Student: The target is a double-stranded DNA-binding domain protein from Candidatus Micrarchaeota.

Target sequence: MSEEEELEQIKKKKLEAKKANEQLKATLRVALEEGAYNRIMNVAVANEELYLTAAKNVLVYYKRTGRKMNEVDLLSLLRAIKEQTETKTTITFHKK

Starting nanobody, numbered sequentially: DVQLVESGGGLVQAGGSLGLSCAASGTHIGGNDMGWYRQAPGKQREMVATSLSDGSLEYADSAKGRFTISRDNAKNTVYLQMNSLKPEDTAVYYCNYRLIFTDSVSYDYWGQGTQVTVSS

Structure prediction before any mutation:
């Protein structure tokens, strides 16, 4: 009873997750300029948590401004996210 | 690469006027905050005027009635017109650009600063 039902629910959840991921990619292609889209897709391969956080921010930015985010602004977003999550035990100053 | 280039600072007599400008490159300022801060020797940097992302304007009490912030999104530039200047307005004036993504995620850019000196 429960073992066969558990396997079917696992399959269903995997299919739903795949569909959601493809929908997110399609939406990001609308919200990002080409260079930025290529960059965030590389992030998706390397760091899923950073990808999902950045994607949420991209979509909110697009809804607020009506403007596709370019690669420069996406890099600023990624930097802002990393700075929020890094520890304060190491501080590096760089001159301009 | 984002850059902010300030201009318009200098030496002026009390009661005089100066116009500052800040041109941004590498990003689009529309829908984000742009503003002016200042720092006098031995004091903390303080807000002078901000043009907010929603189009509203904020001024420090010390600036109200004397200073006017404006922006031109097509030129990617923010301006500060300073009238009725006082020696107390002497400071380095910094352009700030706040790139806003969400309520909790933003990134600040700062210019190098321009010196304003008001003599009595």
């Amino acid at each position: 009873m429960s073992e066969e039902e558990e396997l079917e629910q696992i399959k269903k959840k995997k299919l739903e997750a795949k569909k959601a991921n493809e929908q997110l990619k399609a939406t990001l292609r609308v919200a990002l300029e080409e260079g930025a889209y290529n960059r965030i897709m590389n992030v998706a391969v390397a760091n899923e948590e950073l990808y999902l956080t950045a994607a949420k921010n991209v979509l909110v930015y697009y809804k607020r401004t009506g403007r596709k985010m370019n690669e420069v602004d996406l890099l600023s977003l990624l930097r802002a996210i990393k700075e929020q999550t890094e520890t304060k035990t190491t501080i590096t100053f760089h001159k301009k | 690469d984002v850059q902010l280039v300030e201009s318009g600072g200098g030496l002026v007599q009390a009661g005089g006027s100066l116009g500052l400008s800040c041109a941004a490159s590498g990003t689009h300022i529309g829908g984000n905050d742009m503003g002016w801060y200042r720092q006098a020797p031995g004091k903390q940097r303080e807000m002078v005027a901000t043009s907010l992302s929603d189009g509203s304007l904020e001024y420090a009490d010390s600036a109200k009635g004397r200073f006017t912030i404006s922006r031109d999104n097509a030129k990617n530039t923010v301006y500060l017109q300073m009238n009725s200047l006082k020696p107390e307005d002497t400071a380095v004036y910094y352009c700030n650009y706040r790139l806003i993504f969400t309520d909790s995620v933003s990134y600040d850019y700062w210019g190098q600063g321009t010196q304003v000196t008001v003599s009595s």

Tutor: Every structure and outcome here is computed, with a prediction model's interface score standing in for an experiment.

Student: What do Thr102Ser and Val105Ile do in the binder's CDR3?

Tutor: The calculation favors them, so this design becomes the template for further swaps. Ser102 keeps threonine's hydrogen bond to the target's Asn57 but gives up packing against Asn57 and Val60. Binder Phe101 also loses Asn57. Where Val105 rested on Asn57, the longer isoleucine brushes it along with target Leu77, Ala80, Ile81 and Gln84. Reaching that largely nonpolar patch may help, though neither swap is tested alone.

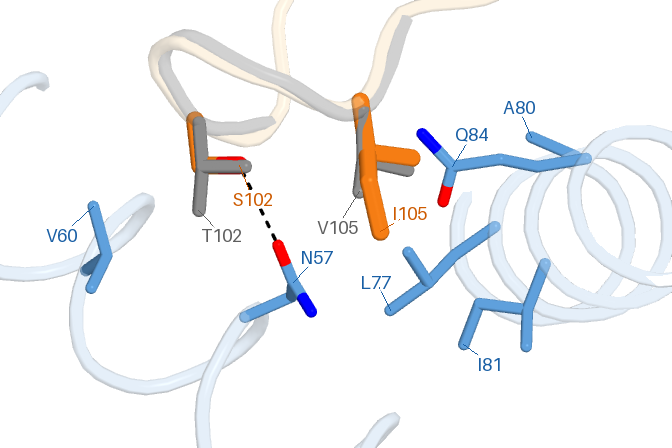
Val105Ile and Thr102Ser near target Asn57, Val60 and Ile81, with old side chains gray, new ones orange and target residues blue. In every panel, a dashed line is a polar contact in that particular model; the text counts only contacts that most of the models share.

Student: What about Leu99Pro and Ile100Gln, also in CDR3?

Tutor: They are far inferior by the score. Pro99 loses leucine's packing on target Asp73. Gln100 keeps the backbone hydrogen bond to target Arg64 but no longer packs against it. Contacts gained elsewhere with target Tyr61 and Asn57 don't compensate, suggesting that nonpolar bulk or backbone shape matters here.

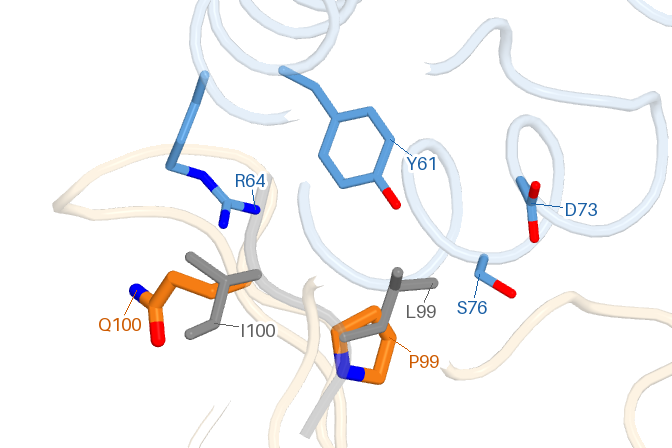
Ile100Gln and Leu99Pro with target Tyr61, Arg64 and Asp73.

Student: And Asn32Ile in CDR1 with Ser104Gln in CDR3?

Tutor: The calculation strongly disfavors them and finds no reliable pose. In the template, Asn32 only grazes target Tyr61 and Arg64, while Ser104 hydrogen-bonds to target Gln84 through its backbone. Those contacts don't explain so large a drop.

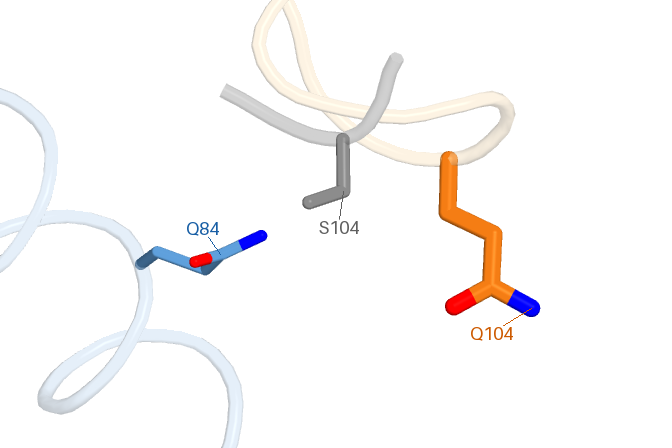
Ser104Gln beside target Gln84, laid onto the template's pose.

Student: How do Thr27Gly in CDR1 and Ser102Asn fare?

Tutor: They are predicted to diminish binding sharply, and the nanobody's placement becomes uncertain. The template's Thr27 and Ser102 hydrogen-bond to target Asp73 and Asn57, respectively. Glycine has no hydroxyl and asparagine reaches differently, so either bond could suffer.

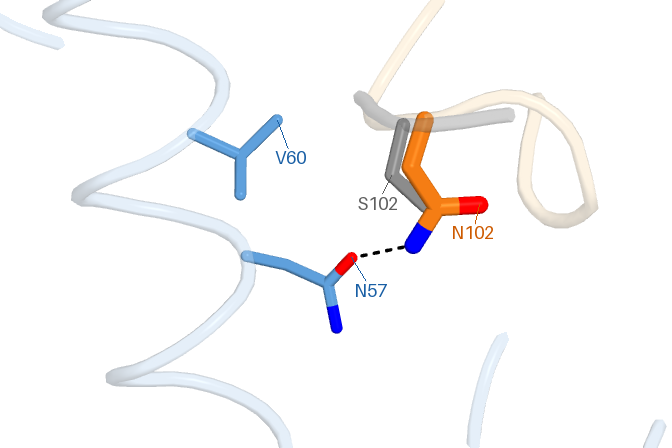
Ser102Asn with target Asn57 and Val60.

Student: Suppose Ile100Gln comes with Phe101Ser?

Tutor: That design is far inferior by the score, with no dependable pose. The template's Phe101 packs against target Met69, Asp73, Ser76 and Leu77, a surface that small, polar serine probably cannot cover. Ile100's packing on target Arg64 is also at stake.

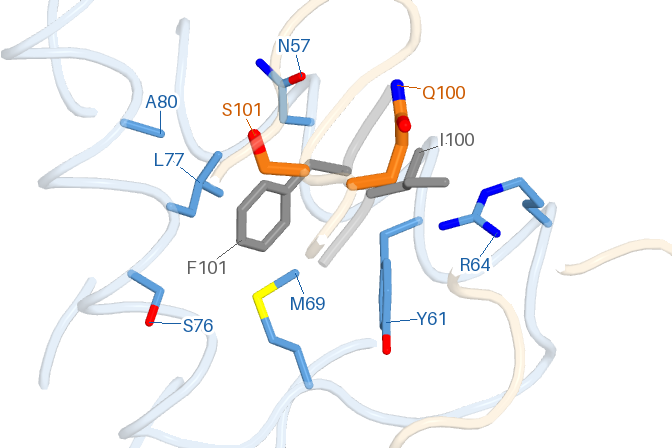
Phe101Ser and Ile100Gln laid onto the template's pose, near target Arg64, Met69 and Leu77.

Student: What happens with Gly26Leu in CDR1 and Ile100Asp?

Tutor: The pair is heavily disfavored by the calculation. Gly26's backbone bond to target Asn70 gives way to a faint leucine contact with Val72. Asp100 only skims target Tyr61 and Arg64, and the backbones at binder positions 100 and 31 both lose their bonds to Arg64. An opposite charge apparently doesn't replace isoleucine's fit.

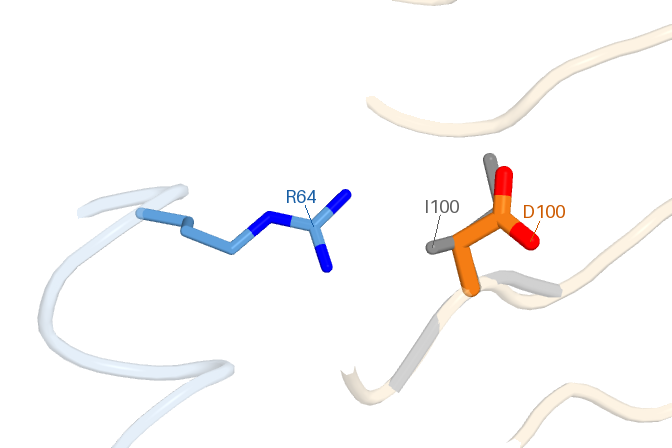
Ile100Asp beside target Arg64.

Student: And Thr27Ser with Phe101Leu?

Tutor: Predicted binding is greatly diminished, and no trustworthy pose emerges. Serine retains a hydroxyl for target Asp73, and leucine stays hydrophobic for target Met69 and Leu77. Conserving the general chemistry seems insufficient in at least one place, perhaps because shape matters too.

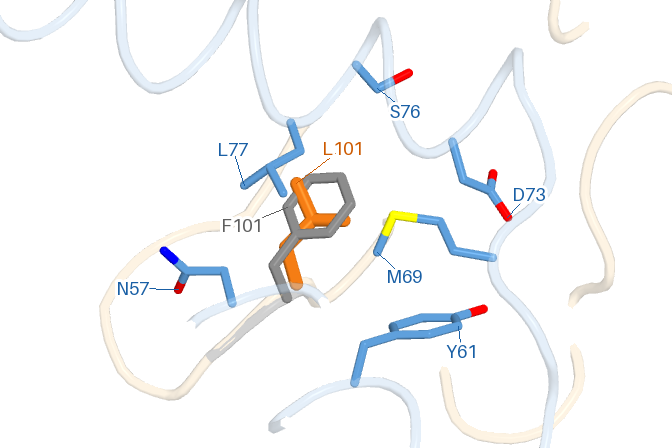
Phe101Leu among target Met69, Asp73, Ser76 and Leu77.

Student: What of Ser106Thr and Tyr107Ala in CDR3?

Tutor: They are superior by the score, and both enter the template. Thr106 grazes target Ala80 as serine did. Tyr107 lay against target Ser76, Arg79 and Ala80, whereas alanine just brushes Ser76. Meanwhile, binder Ile105 now packs on target Asn57 and Ile81. Removing the ring may let the loop settle, though threonine could contribute.

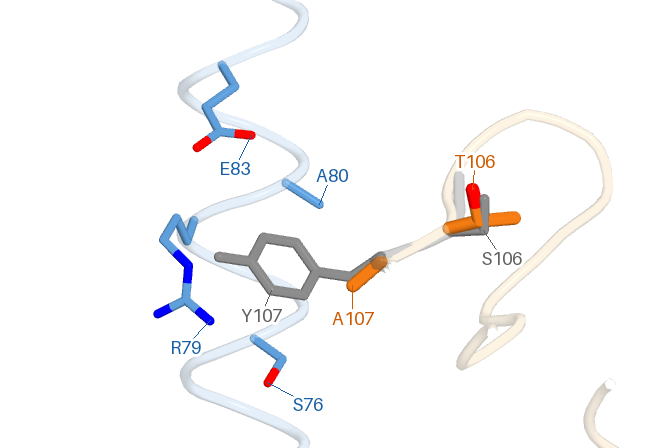
Tyr107Ala and Ser106Thr with target Ser76, Arg79 and Ala80.

Student: How about Gly30Pro in CDR1 with Leu99Gly?

Tutor: The calculation disfavors them by a wide margin, leaving the pose unresolved. The template's Gly30 makes a backbone hydrogen bond to target Arg67, which proline's constrained backbone could disrupt. Glycine at 99 removes the side chain that packed on target Tyr61 and Asp73.

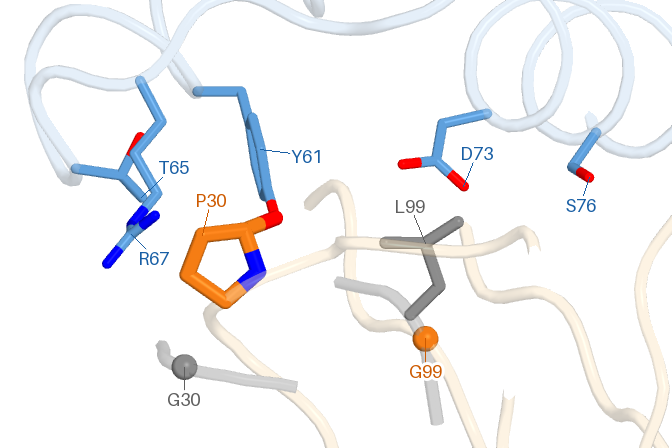
Gly30Pro and Leu99Gly near target Tyr61, Arg67 and Asp73.

Student: And Gly31Glu in CDR1 with Phe101Tyr?

Tutor: This design is inferior by the score. Glu31 keeps glycine's backbone bond to target Arg64 and adds packing on Thr65. Tyr101 preserves the ring's packing and adds hydrogen bonding to the backbone of target Asp73 and Leu77. Binder Asn32 also bonds to Arg64, but Gly30 loses target Arg67. That loss, or the cost of burying a hydroxyl, may outweigh the gains.

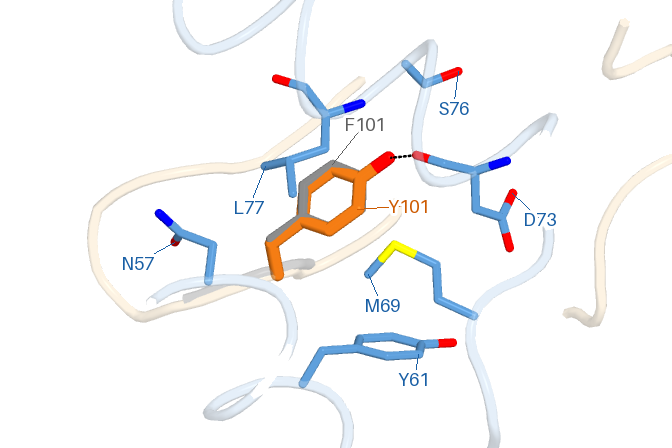
Phe101Tyr with target Met69, Asp73, Ser76 and Leu77.

Student: What if Gly31Ala accompanies Phe101Leu?

Tutor: They are predicted to diminish binding steeply, with no convincing pose. Alanine adds a methyl where the binder's backbone meets target Arg64, and leucine removes the ring against target Met69 and Leu77. Leu101 fares badly with both partners, which casts suspicion on it without isolating it.

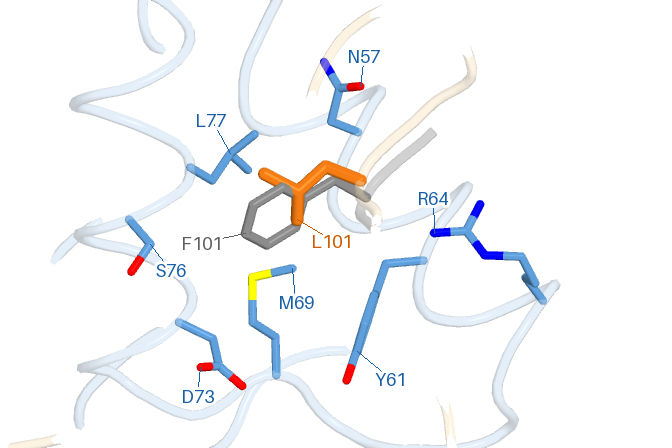
Phe101Leu near target Tyr61, Met69 and Leu77.

Student: What do Gly26Pro and, in CDR3, Asp108Arg do?

Tutor: They are predicted to boost binding, and the template takes both. Pro26 keeps the backbone bond to target Asn70 and adds packing on Val72, a nonpolar partner for its ring. Neither residue at 108 contacts the target steadily, but the binder's framework Asp1 gains a salt bridge to target Arg79. Any contribution from Arg108 is probably indirect.

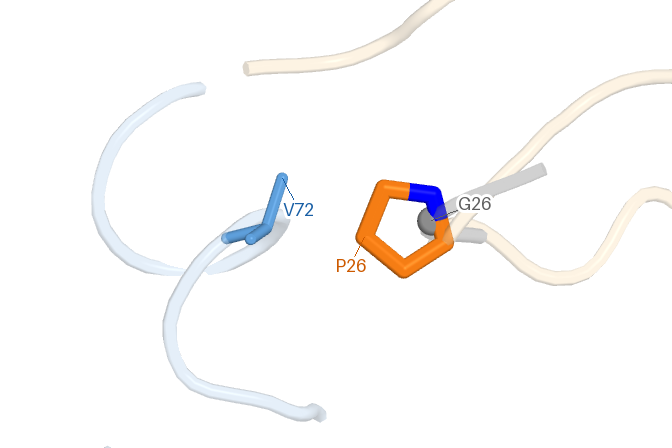
Gly26Pro beside target Val72.

Student: Then Pro26Leu with His28Glu, both in CDR1?

Tutor: The score is essentially unchanged, so the template stays. Leu26 matches proline's contacts with target Asn70 and Val72. Glu28 packs on target Arg67 as histidine did, adding a salt bridge and a backbone bond, perhaps offset by the cost of shedding water. Leucine's acceptability here also points toward Ile100Asp as the trouble in their earlier pairing.

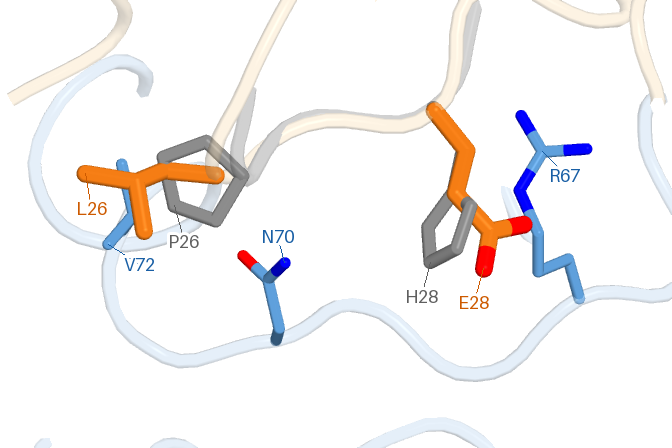
His28Glu and Pro26Leu with target Arg67, Asn70 and Val72.

Student: How does Thr27Met with Ile100Asp compare?

Tutor: It is far inferior by the score and cannot be placed reliably. Methionine lacks threonine's hydroxyl for target Asp73, while aspartate lacks isoleucine's nonpolar surface for the stem of target Arg64. Either could be responsible.

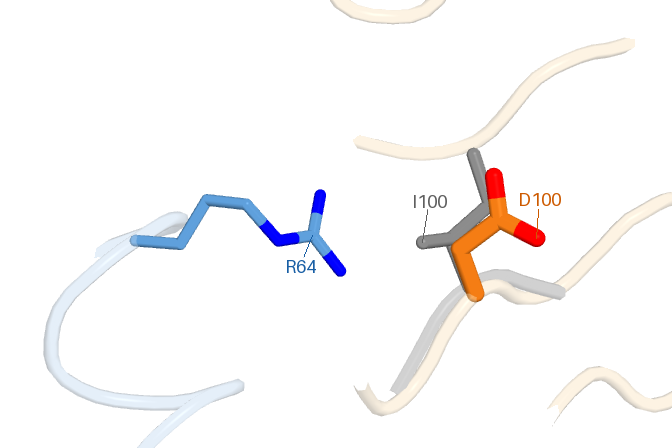
Ile100Asp next to target Arg64.

Student: And Gly30Arg with Tyr109Asp in CDR3?

Tutor: The calculation strongly disfavors them. Where Gly30 bonded to target Arg67, the new arginine brings a like charge close, suggesting repulsion. Asp109 loses tyrosine's hydrogen bond to target Ser76, and binder Asp1 loses its salt bridge to target Arg79.

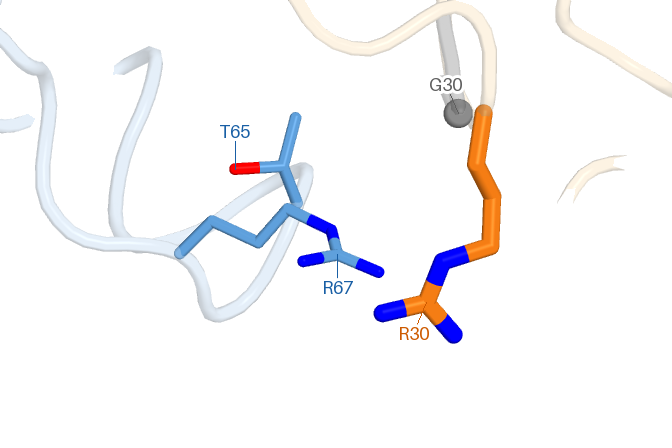
Gly30Arg near target Thr65 and Arg67.

Student: What about Gly31Tyr and Ile105Leu?

Tutor: Predicted binding is much diminished, and the pose is uncertain. Tyrosine may crowd the binder's backbone approach to target Arg64. Leucine branches differently from isoleucine and might fit target Asn57 and Ile81 less well.

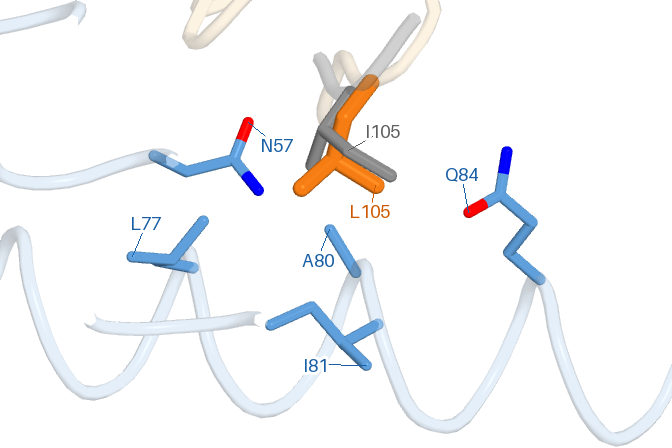
Ile105Leu with target Asn57, Leu77 and Ile81.

Student: And Thr27Asp with Gly30Thr?

Tutor: By the score, they are far inferior. Asp27 replaces a hydrogen bond to target Asp73 with a nearby negative charge, which probably repels it. Thr30 merely brushes target Thr65 and Arg67, losing glycine's backbone bond, and binder Pro26 loses its bond to target Asn70.

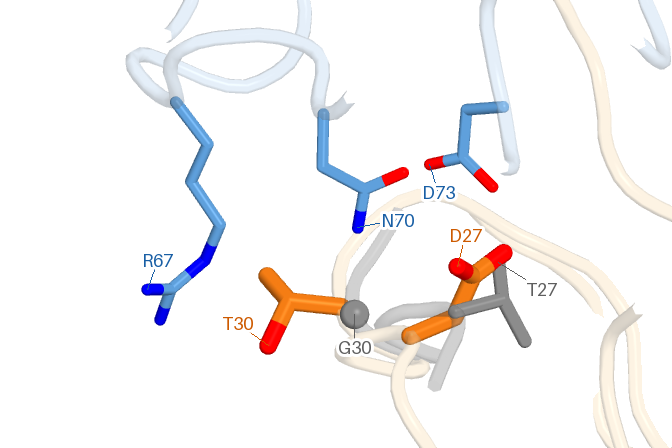
Thr27Asp and Gly30Thr with target Arg67, Asn70 and Asp73.

Student: How do Phe101Arg and Tyr109Thr fare?

Tutor: They are heavily disfavored by the calculation, with no credible pose. Arginine would put a charge where phenylalanine meets target Met69 and Leu77. Threonine may be too short to reproduce Tyr109's bond to target Ser76.

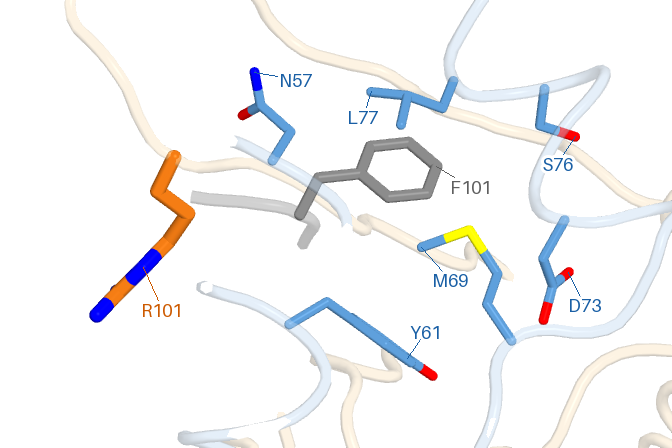
Phe101Arg laid onto the template's pose, near target Met69, Asp73 and Leu77.

Student: Which design is best overall?

Tutor: The template carrying Gly26Pro, Thr102Ser, Val105Ile, Ser106Thr, Tyr107Ala and Asp108Arg. It is far superior to the start by the score, and its interface is confidently predicted.

Final sequence: DVQLVESGGGLVQAGGSLGLSCAASPTHIGGNDMGWYRQAPGKQREMVATSLSDGSLEYADSAKGRFTISRDNAKNTVYLQMNSLKPEDTAVYYCNYRLIFSDSITARYWGQGTQVTVSS

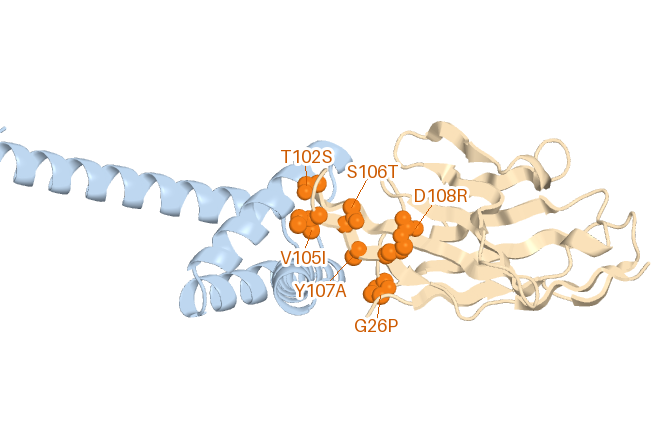
The final complex, with the target pale blue, the binder pale orange and side chains that differ from the start as orange spheres.

Student: So what does this target want from a binder?

Tutor: The predictions favor a nonpolar CDR3 core: Phe101 against target Met69, Asp73, Ser76 and Leu77, Leu99 against Asp73, Ile100 against Arg64, and Ile105 against Asn57 and Ile81. Around it, they favor hydroxyl-bearing Thr27, Ser102 and Tyr109 for target Asp73, Asn57 and Ser76, respectively. Binder Ser104 adds a backbone bond to target Gln84, and Asp1 pairs with target Arg79.

In CDR1, they favor glycines at 30 and 31, whose backbones meet target Arg67 and Arg64, and a nonpolar residue at 26 for target Val72. Binder position 28 accepts histidine or glutamate, and 107 needs no ring.

Since the swaps come in pairs, these preferences are inferences. They argue against losing the ring at binder position 101, making 100 polar, adding side chains at 30 or 31, and placing like charges beside target Arg67 or Asp73.